Mutating a minibinder against an Enterococcus ArsC/Spx/MgsR family protein

The target is an ArsC/Spx/MgsR family protein from Enterococcus, or possibly one domain of it.

Target sequence: MTNILYTITSSKACTDAFNWLTENHIPFYERRICKSSPLKQREILEILRLSENGFDDLLKRSIKTIEINEKQVTIENLSTNELIKSIAKNPSILRTPILANNRKMIIGFQTSEMGVFVPKNVRRYEITKLLETS

The site comprises a helical stretch from Q41 to R49, a loop from S51 to G54, the adjoining F55 and D56, and a second helical patch from E76 to I84. A 94-residue minibinder meets it with two helices.

Starting binder: MSEEKREAKEFVEKAEKITARQIKNRFEIIELLEERYKKAVEAYKESGGSGEAEEEFEKEVERIKLEVKANLEHAEEDIELLEELIKVMKKLNQ

Modelled complex:
């Protein structure tokens, strides 16, 4: 089971999530998102598969419009395909970090929820300590 | 109409719109998955159906099935929620 940590640069939450996973010896692959390495449609569809609320989980709540063809368009009026393309073109609208594997996903840095990625048979006592700290 | 009842109606109306949009998104994702399936079939046919190409095709189909199943389950949950919101709105309009 491969854990993927989706990150952007210059984000404290992404740095904190990276450090937490490393300090707890949780194997993962860091997928750095930037304009030179944008999310692919396949990656976005996989994240959407794991998301309970779809795009409403993935997009920053502060973002109400997106520029398309030099016009500001309300997110509510965008098609699914247009939203996927917009996330790929401008990853700053995406909530990060995203920690995902084949079965589960967590958006944002939330120590209490990240414990589910720690193998029980490997770190039972450290899992208990992680659940007690924030 | 009281201020509390007006605020409740506005909340439910917004929730209905959001839920309806989420259902639409799930079905549009399934349409994108159908396009992915068509491309996989075309690539398999162009390859001549060799053993390696057949294995790649079968893996892609299994991945598509997983994604379709998950999106349909999300849509079903959203449809159930939308039905509940419609019932609540009927009560608020009485």
């Amino acid at each position: 089971m491969t854990n993927i940590l989706y990150t952007i640069t210059s984000s404290k939450a992404c740095t904190d999530a990276f450090n937490w996973l490393t300090e707890n010896h949780i194997p993962f692959y860091e997928r750095r998102i930037c304009k030179s390495s944008p999310l692919k449609q396949r990656e976005i569809l996989e994240i959407l598969r794991l998301s309970e609320n779809g795009f409403d989980d993935l997009l920053k709540r502060s973002i109400k419009t997106i520029e398309i063809n030099e016009k500001q368009v309300t997110i509510e009026n965008l098609s699914t395909n247009e939203l996927i393309k917009s996330i790929a073109k401008n990853p700053s609208i995406l909530r990060t970090p995203i920690l995902a594997n084949n079965r589960k996903m967590i958006i944002g840095f939330q120590t209490s929820e990240m414990g589910v990625f720690v193998p029980k048979n490997v770190r039972r006592y450290e899992i208990t300590k992680l659940l007690e700290t924030s | 109409m009281s201020e509390e009842k007006r605020e409740a109606k506005e909340f439910v109306e917004k929730a209905e719109k959001i839920t309806a949009r989420q259902i639409k998104n799930r079905f549009e994702i399934i349409e994108l998955l159908e396009e992915r399936y068509k491309k996989a079939v075309e690539a398999y046919k162009e390859s001549g159906g060799s053993g390696e190409a057949e294995e790649e095709f079968e893996k892609e189909v299994e991945r598509i099935k997983l994604e379709v199943k998950a999106n349909l389950e999300h849509a079903e949950e959203d449809i159930e929620l939308l039905e509940e919101l419609i019932k609540v709105m009927k009560k608020l309009n009485q």

All structures and binding effects here, however plausible, are computed predictions rather than measurements. Each trial mutates the best binder so far, called the template, and is compared with it. Mutations always refer to the binder.

Should I prioritize R26V when choosing which binders to make? R26, on the first helix, hydrogen bonds to the backbone of the target's L48 and S51. No, deprioritize it; predicted binding falls sharply, and no reliable binding arrangement emerges. Valine is short and has no side-chain hydrogen bond donor, so it probably leaves the target's backbone carbonyls without a partner.

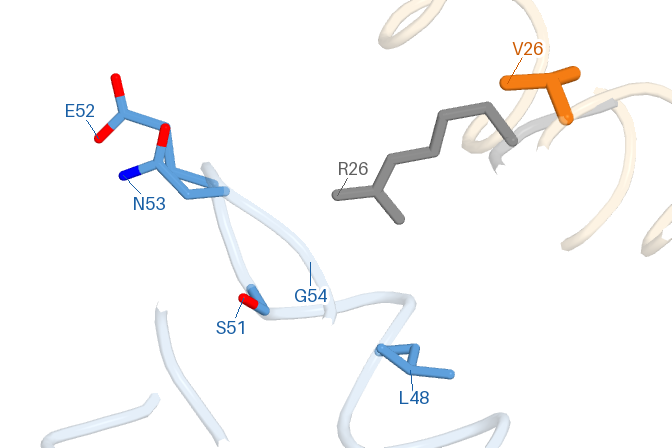
R26V on the template's pose near target L48 and S51, with the old side chain gray, the new one orange and target residues blue. Dashes in these pictures mark polar contacts in a single prediction; the text follows the consensus of the predictions, so the two can differ.

Is binding diminished in the N25Q/R26V/L32P/R36P variant? Besides R26, this replaces N25, which lies against target F55 and hydrogen bonds to T80; L32, which grazes the site; and R36, which rests on the target's like-charged R42. Yes, predicted binding is greatly diminished, with no dependable pose. R26V is damaging enough alone, and two prolines probably disrupt the first helix as well.

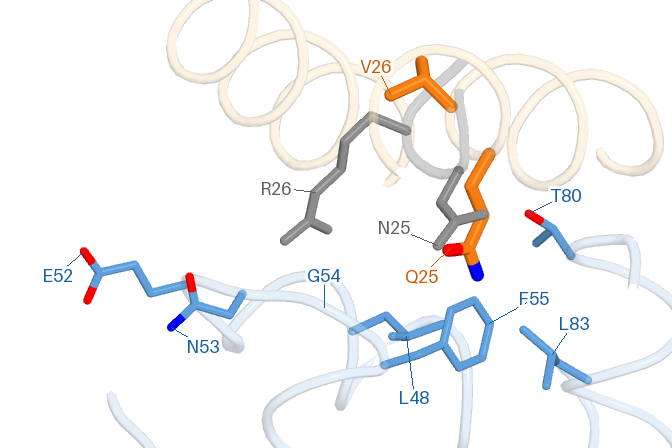
N25Q and R26V on the template's pose near target L48, F55 and T80.

Does R21Y/I29V/R36N/L66V retain less affinity than the template? R21 forms a salt bridge with target D56, I29 sits against L45 and L48, R36 meets R42, and L66, on the second helix, leans on R49. Yes, it is predicted to retain far less, and its placement is uncertain. Losing a charge pair while shortening two hydrophobic side chains could explain this, though no single mutation can be blamed.

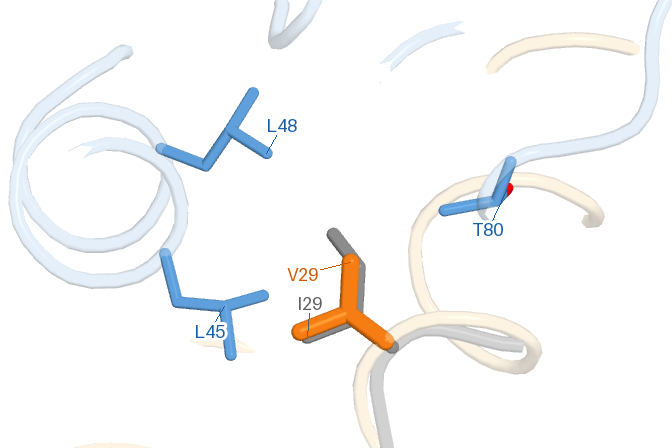
I29V on the template's pose near target L45, L48 and T80.

Could you help me understand how Q22V/R26Q/L32E/L66K affects recognition of the target? Q22 touches target N53 and hydrogen bonds to D56, R26 holds the backbone, L32 brushes L45 and I84, and L66 contacts R49. Modelled recognition suffers badly, and no convincing complex forms. Beyond the loss of R26, likely costs are a glutamate near hydrophobic residues and a lysine beside the target's positive R49.

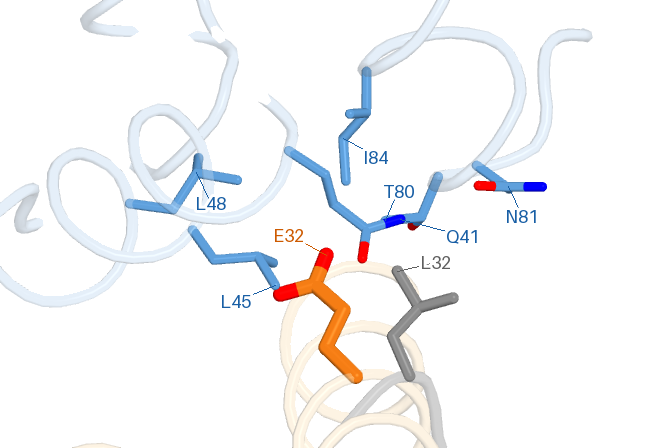
L32E on the template's pose near target L45, T80 and I84.

Any binding benefit from N25E/E28D/E60W/E67D? N25 and E28 both hydrogen bond to target T80, E60 pairs with R42, and E67 rests on R49. None; the set is a large predicted liability. The binder shifts, and although D67 gains a salt bridge with R49 and D28 still bonds to T80, the bond to the T80 backbone disappears. E25 keeps F55 but loses its hydrogen bond, W60 finds no lasting partner, and I29 leaves L45. These losses seem to outweigh the new charge pair.

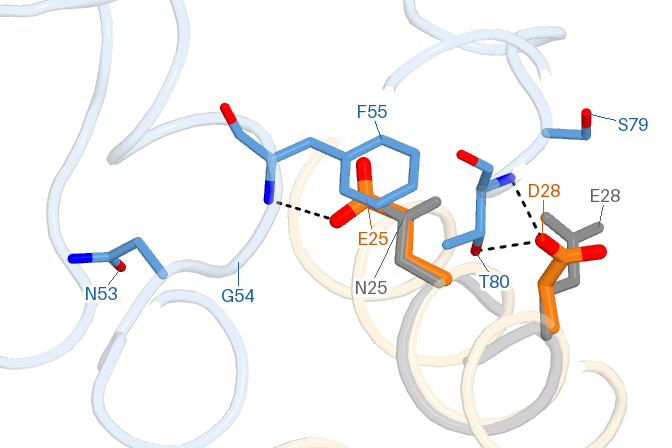
E28D and N25E near target F55 and T80, with the old binder laid onto the new pose.

Should I put H74Q high on my list to make? H74, on the second helix, hydrogen bonds to the backbone of target R49. No, move it down; predicted binding drops steeply, leaving no trustworthy pose. Glutamine can also donate hydrogen bonds, so the shape and rigidity of the histidine ring may be what matters here.

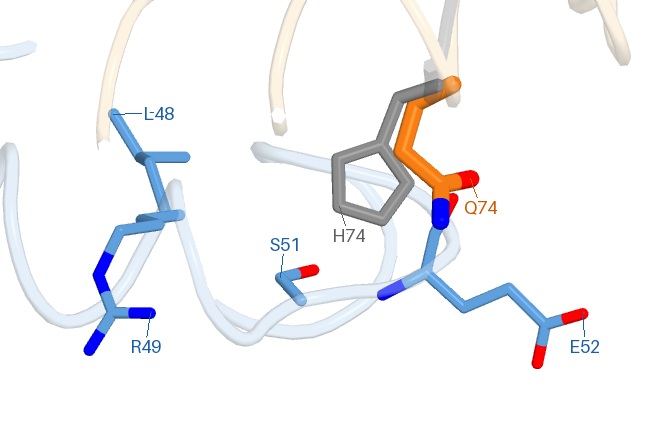
H74Q near target L48, R49 and S51.

Is binding diminished by R26L/E28N/R36L/E60D? R26 bonds to the target backbone at L48 and S51, E28 bonds to T80, and R36 and E60 both meet R42. Yes, it is expected to be much weaker, and the binder cannot be placed with confidence. Leucine cannot supply arginine's hydrogen bonds, which may be explanation enough and obscures the effects of the other mutations.

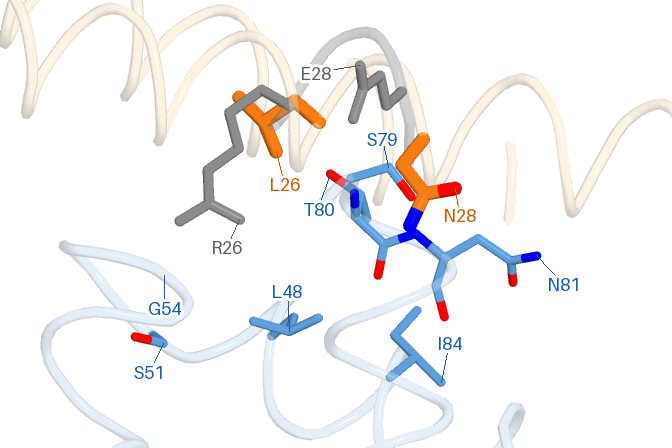
R26L and E28N on the template's pose near target L48, S51 and T80.

Does Q22S/N25H/R26I/L32N hold less affinity than the template? Q22, N25 and R26 hydrogen bond to target D56, T80 and the L48 and S51 backbone, respectively, while L32 makes only glancing contact. Yes, its predicted affinity is far lower, with no well-defined pose. Three neighbouring polar contacts are disturbed together, and isoleucine at 26 presumably shares valine's shortcoming.

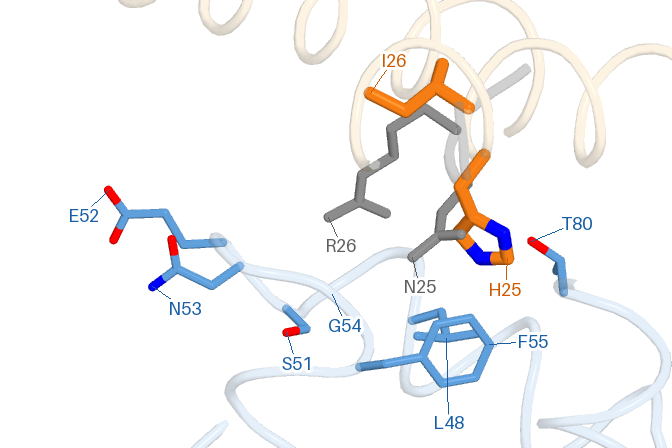
N25H and R26I on the template's pose near target L48, S51, F55 and T80.

I wonder what Q22N/E28D/L32M/E67W does to recognition? Q22 contacts target N53 and D56, E28 bonds to T80, L32 skims I84 and its neighbours, and E67 lies on R49. Predicted recognition improves, and this variant becomes the template. In a shifted pose, W67 spreads across R42, L45 and R49 and hydrogen bonds to E46. M32 settles against I84, N22 bonds to the N53 backbone, and D28 retains a bond to T80.

Elsewhere, binder K17 pairs with target E76, I18 meets D56, I29 trades L45 and L48 for T80, and R21 loses its salt bridge. Tryptophan's broad ring suits a surface of leucine and long arginine stems, making it a plausible contributor, but the four mutations share the credit.

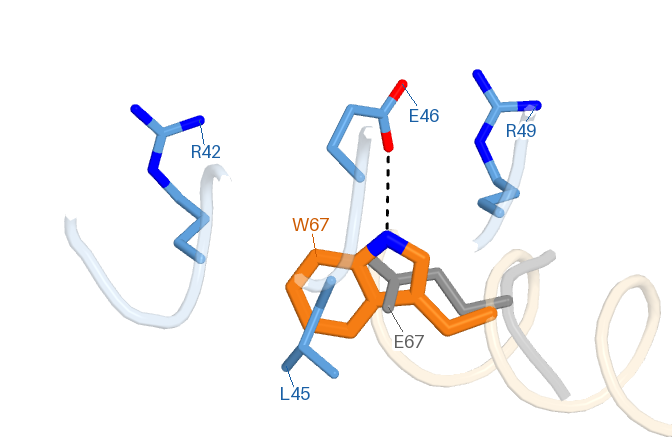
E67W near target R42, L45, E46 and R49.

Is there any benefit from R36M? In the new template, R36 hydrogen bonds to target Q41. Yes, there is a predicted benefit, and M36 is carried forward. Methionine nestles against L45, while binder E60 regains its salt bridge with R42 and binder R63 stops pressing on that arginine. A flexible nonpolar side chain likely suits L45, and removing a positive charge near R42 may also help.

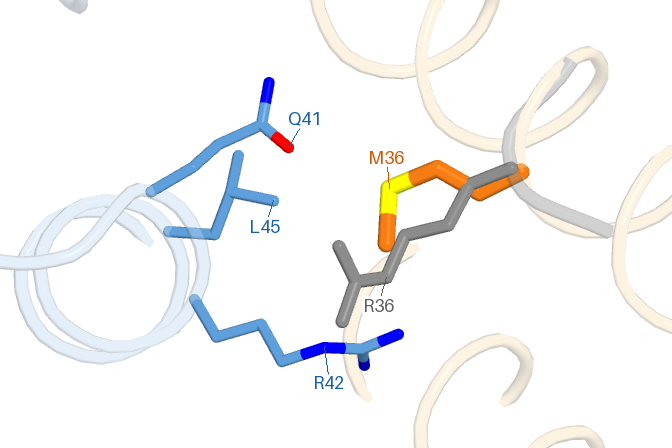
R36M near target Q41, R42 and L45.

Should I prioritize R26Y? R26 still bonds to the backbone of target L48 and S51. No, deprioritize it; computed binding falls a long way. Tyrosine merely brushes E52, N53 and G54, and binder L66 loses R49. A restored R21 salt bridge to D56 and added W67 contact with E46 do not compensate. Size and a hydroxyl apparently cannot replace arginine's charged tip and multiple donors.

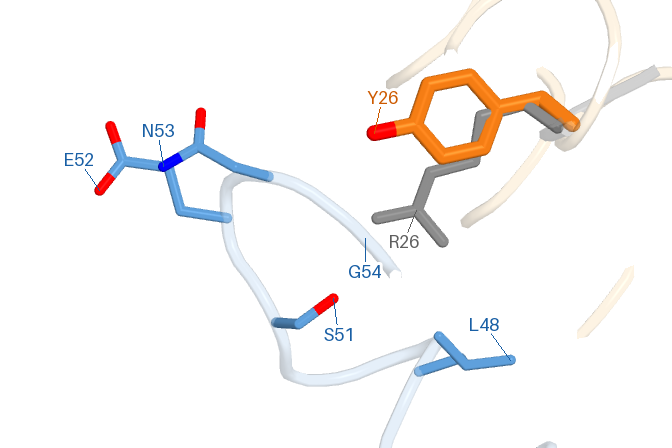
R26Y near target L48, S51 and E52 to G54.

Is binding diminished in K17M/I18F/D28G/A70V? K17 pairs with target E76, I18 touches D56, D28 bonds to T80, and A70 sits against R49. Yes, predicted binding is diminished. V70 keeps R49, but M17, F18 and G28 hardly reach their former partners. Binder R21 and N22 pick up D56, and I29 moves from T80 to L48. The lost E76 pairing and loosened hold on T80 are likely costs, and glycine may also destabilize the helix.

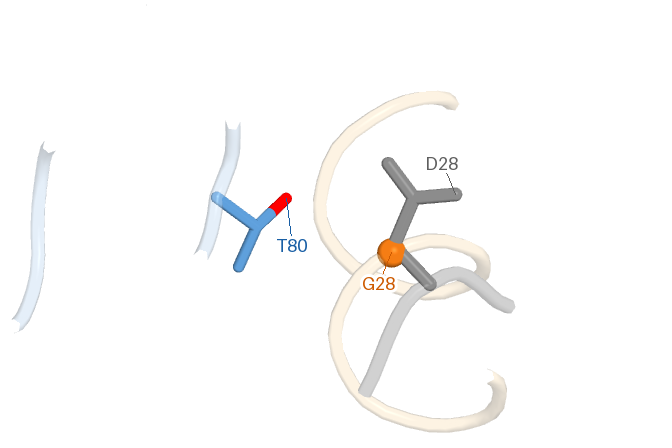
D28G near target T80.

Does the R26Q variant retain less affinity than the template? This changes only the arginine that bonds to the target's L48 and S51 backbone. Yes, it is expected to retain much less. Q26 makes no persistent contact with the target. Polarity alone seems insufficient, probably because glutamine lacks arginine's reach and charge.

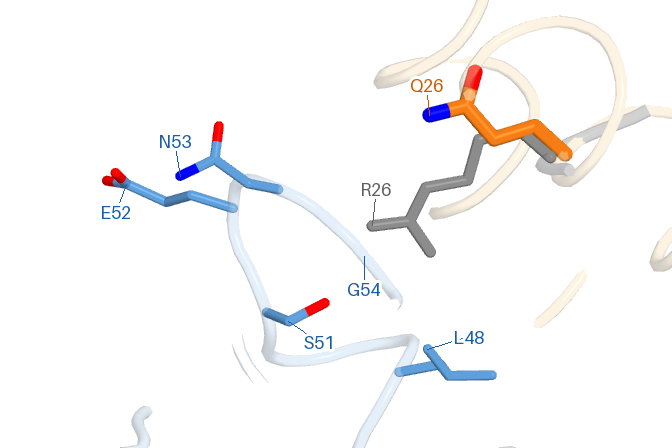
R26Q near target L48, S51 and N53.

Can you help me see how N25H/R26N/L33Y/A70F affects recognition? N25 contacts target F55 and T80, R26 holds the backbone, L33 grazes L45, and A70 adjoins R49. Recognition is predicted to suffer severely, with no credible pose. Asparagine is shorter still than glutamine at 26, and the two added aromatic rings at 33 and 70 might crowd the interface.

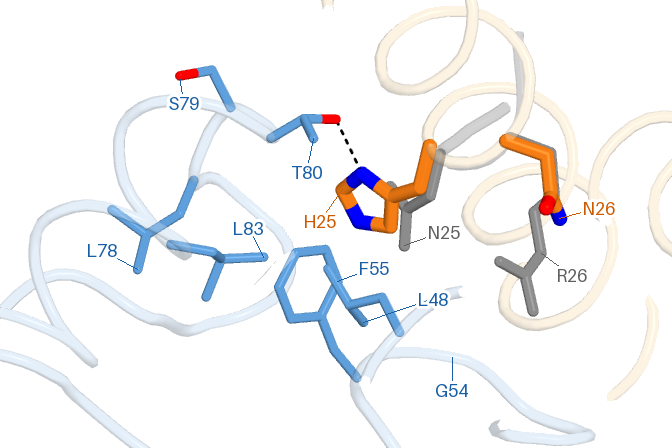
N25H and R26N near target L48, F55 and T80.

Any binding gain from R21E/D28P/E60M/L66M? R21 now only brushes target E76, D28 bonds to T80, E60 pairs with R42, and L66 rests on R49. None; the combination is a heavy predicted liability, and the pose is unresolved. Proline may distort the first helix while giving up the T80 bond, and methionine cannot form a salt bridge with R42. Their separate effects remain unknown.

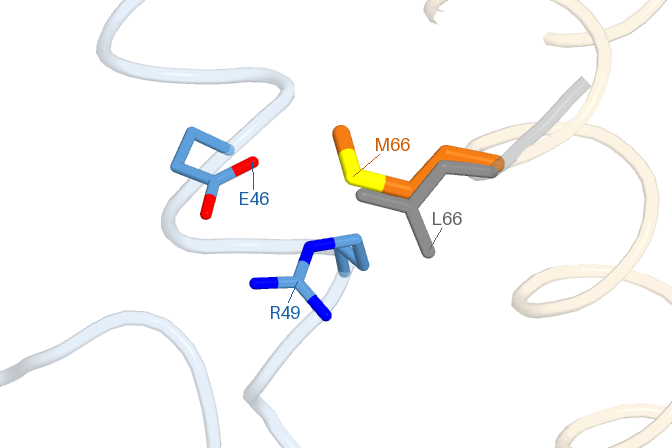
L66M on the template's pose near target E46 and R49.

Should D28H be a priority to make? D28 lies against target T80 and hydrogen bonds to it. No, set it aside; predicted binding falls. H28 preserves both interactions, and binder M32 even adds contact with N81, so the contacts do not explain the decline.

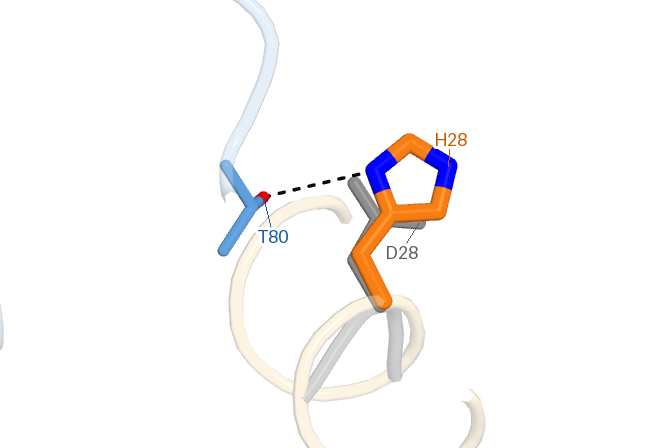
D28H near target T80.

The best design overall is the starting binder with Q22N/E28D/L32M/R36M/E67W. It is predicted to bind far better than the start, with a confidently modelled interface.

Final binder: MSEEKREAKEFVEKAEKITARNIKNRFDIIEMLEEMYKKAVEAYKESGGSGEAEEEFEKEVERIKLWVKANLEHAEEDIELLEELIKVMKKLNQ

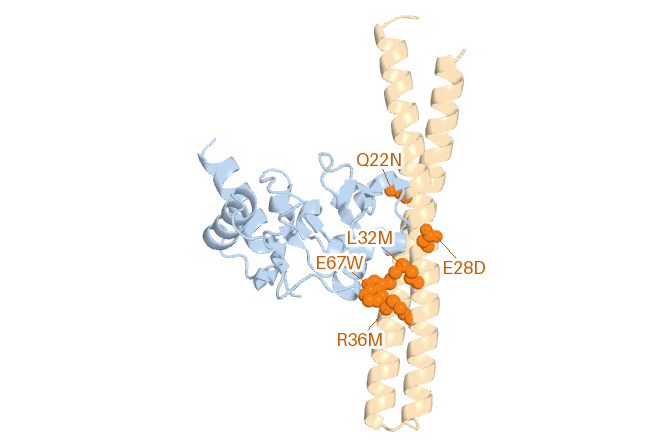
The final complex, with the target pale blue, the binder pale orange and side chains that differ from the start as orange spheres.

The predictions favor a binder that holds the target's backbone around L48 to S51 with arginine at 26 and histidine at 74; single substitutions at either position are very costly. They also favor methionine at 36 against target L45. Tryptophan at 67 across the R42 to R49 surface, methionine at 32 against I84 and asparagine at 22 beside N53 are supported as part of a group.

Around this core, the preferred design keeps small polar N25 and D28 at target T80, with aspartate favored over histidine at 28. It places K17 opposite E76, E60 opposite R42, and nonpolar I29, L66 and A70 against T80 and R49, although these positions are not tested singly. The predictions argue against replacing R26 or H74 and, less directly, against prolines or glycine in the first helix and extra positive charge near the target's arginines.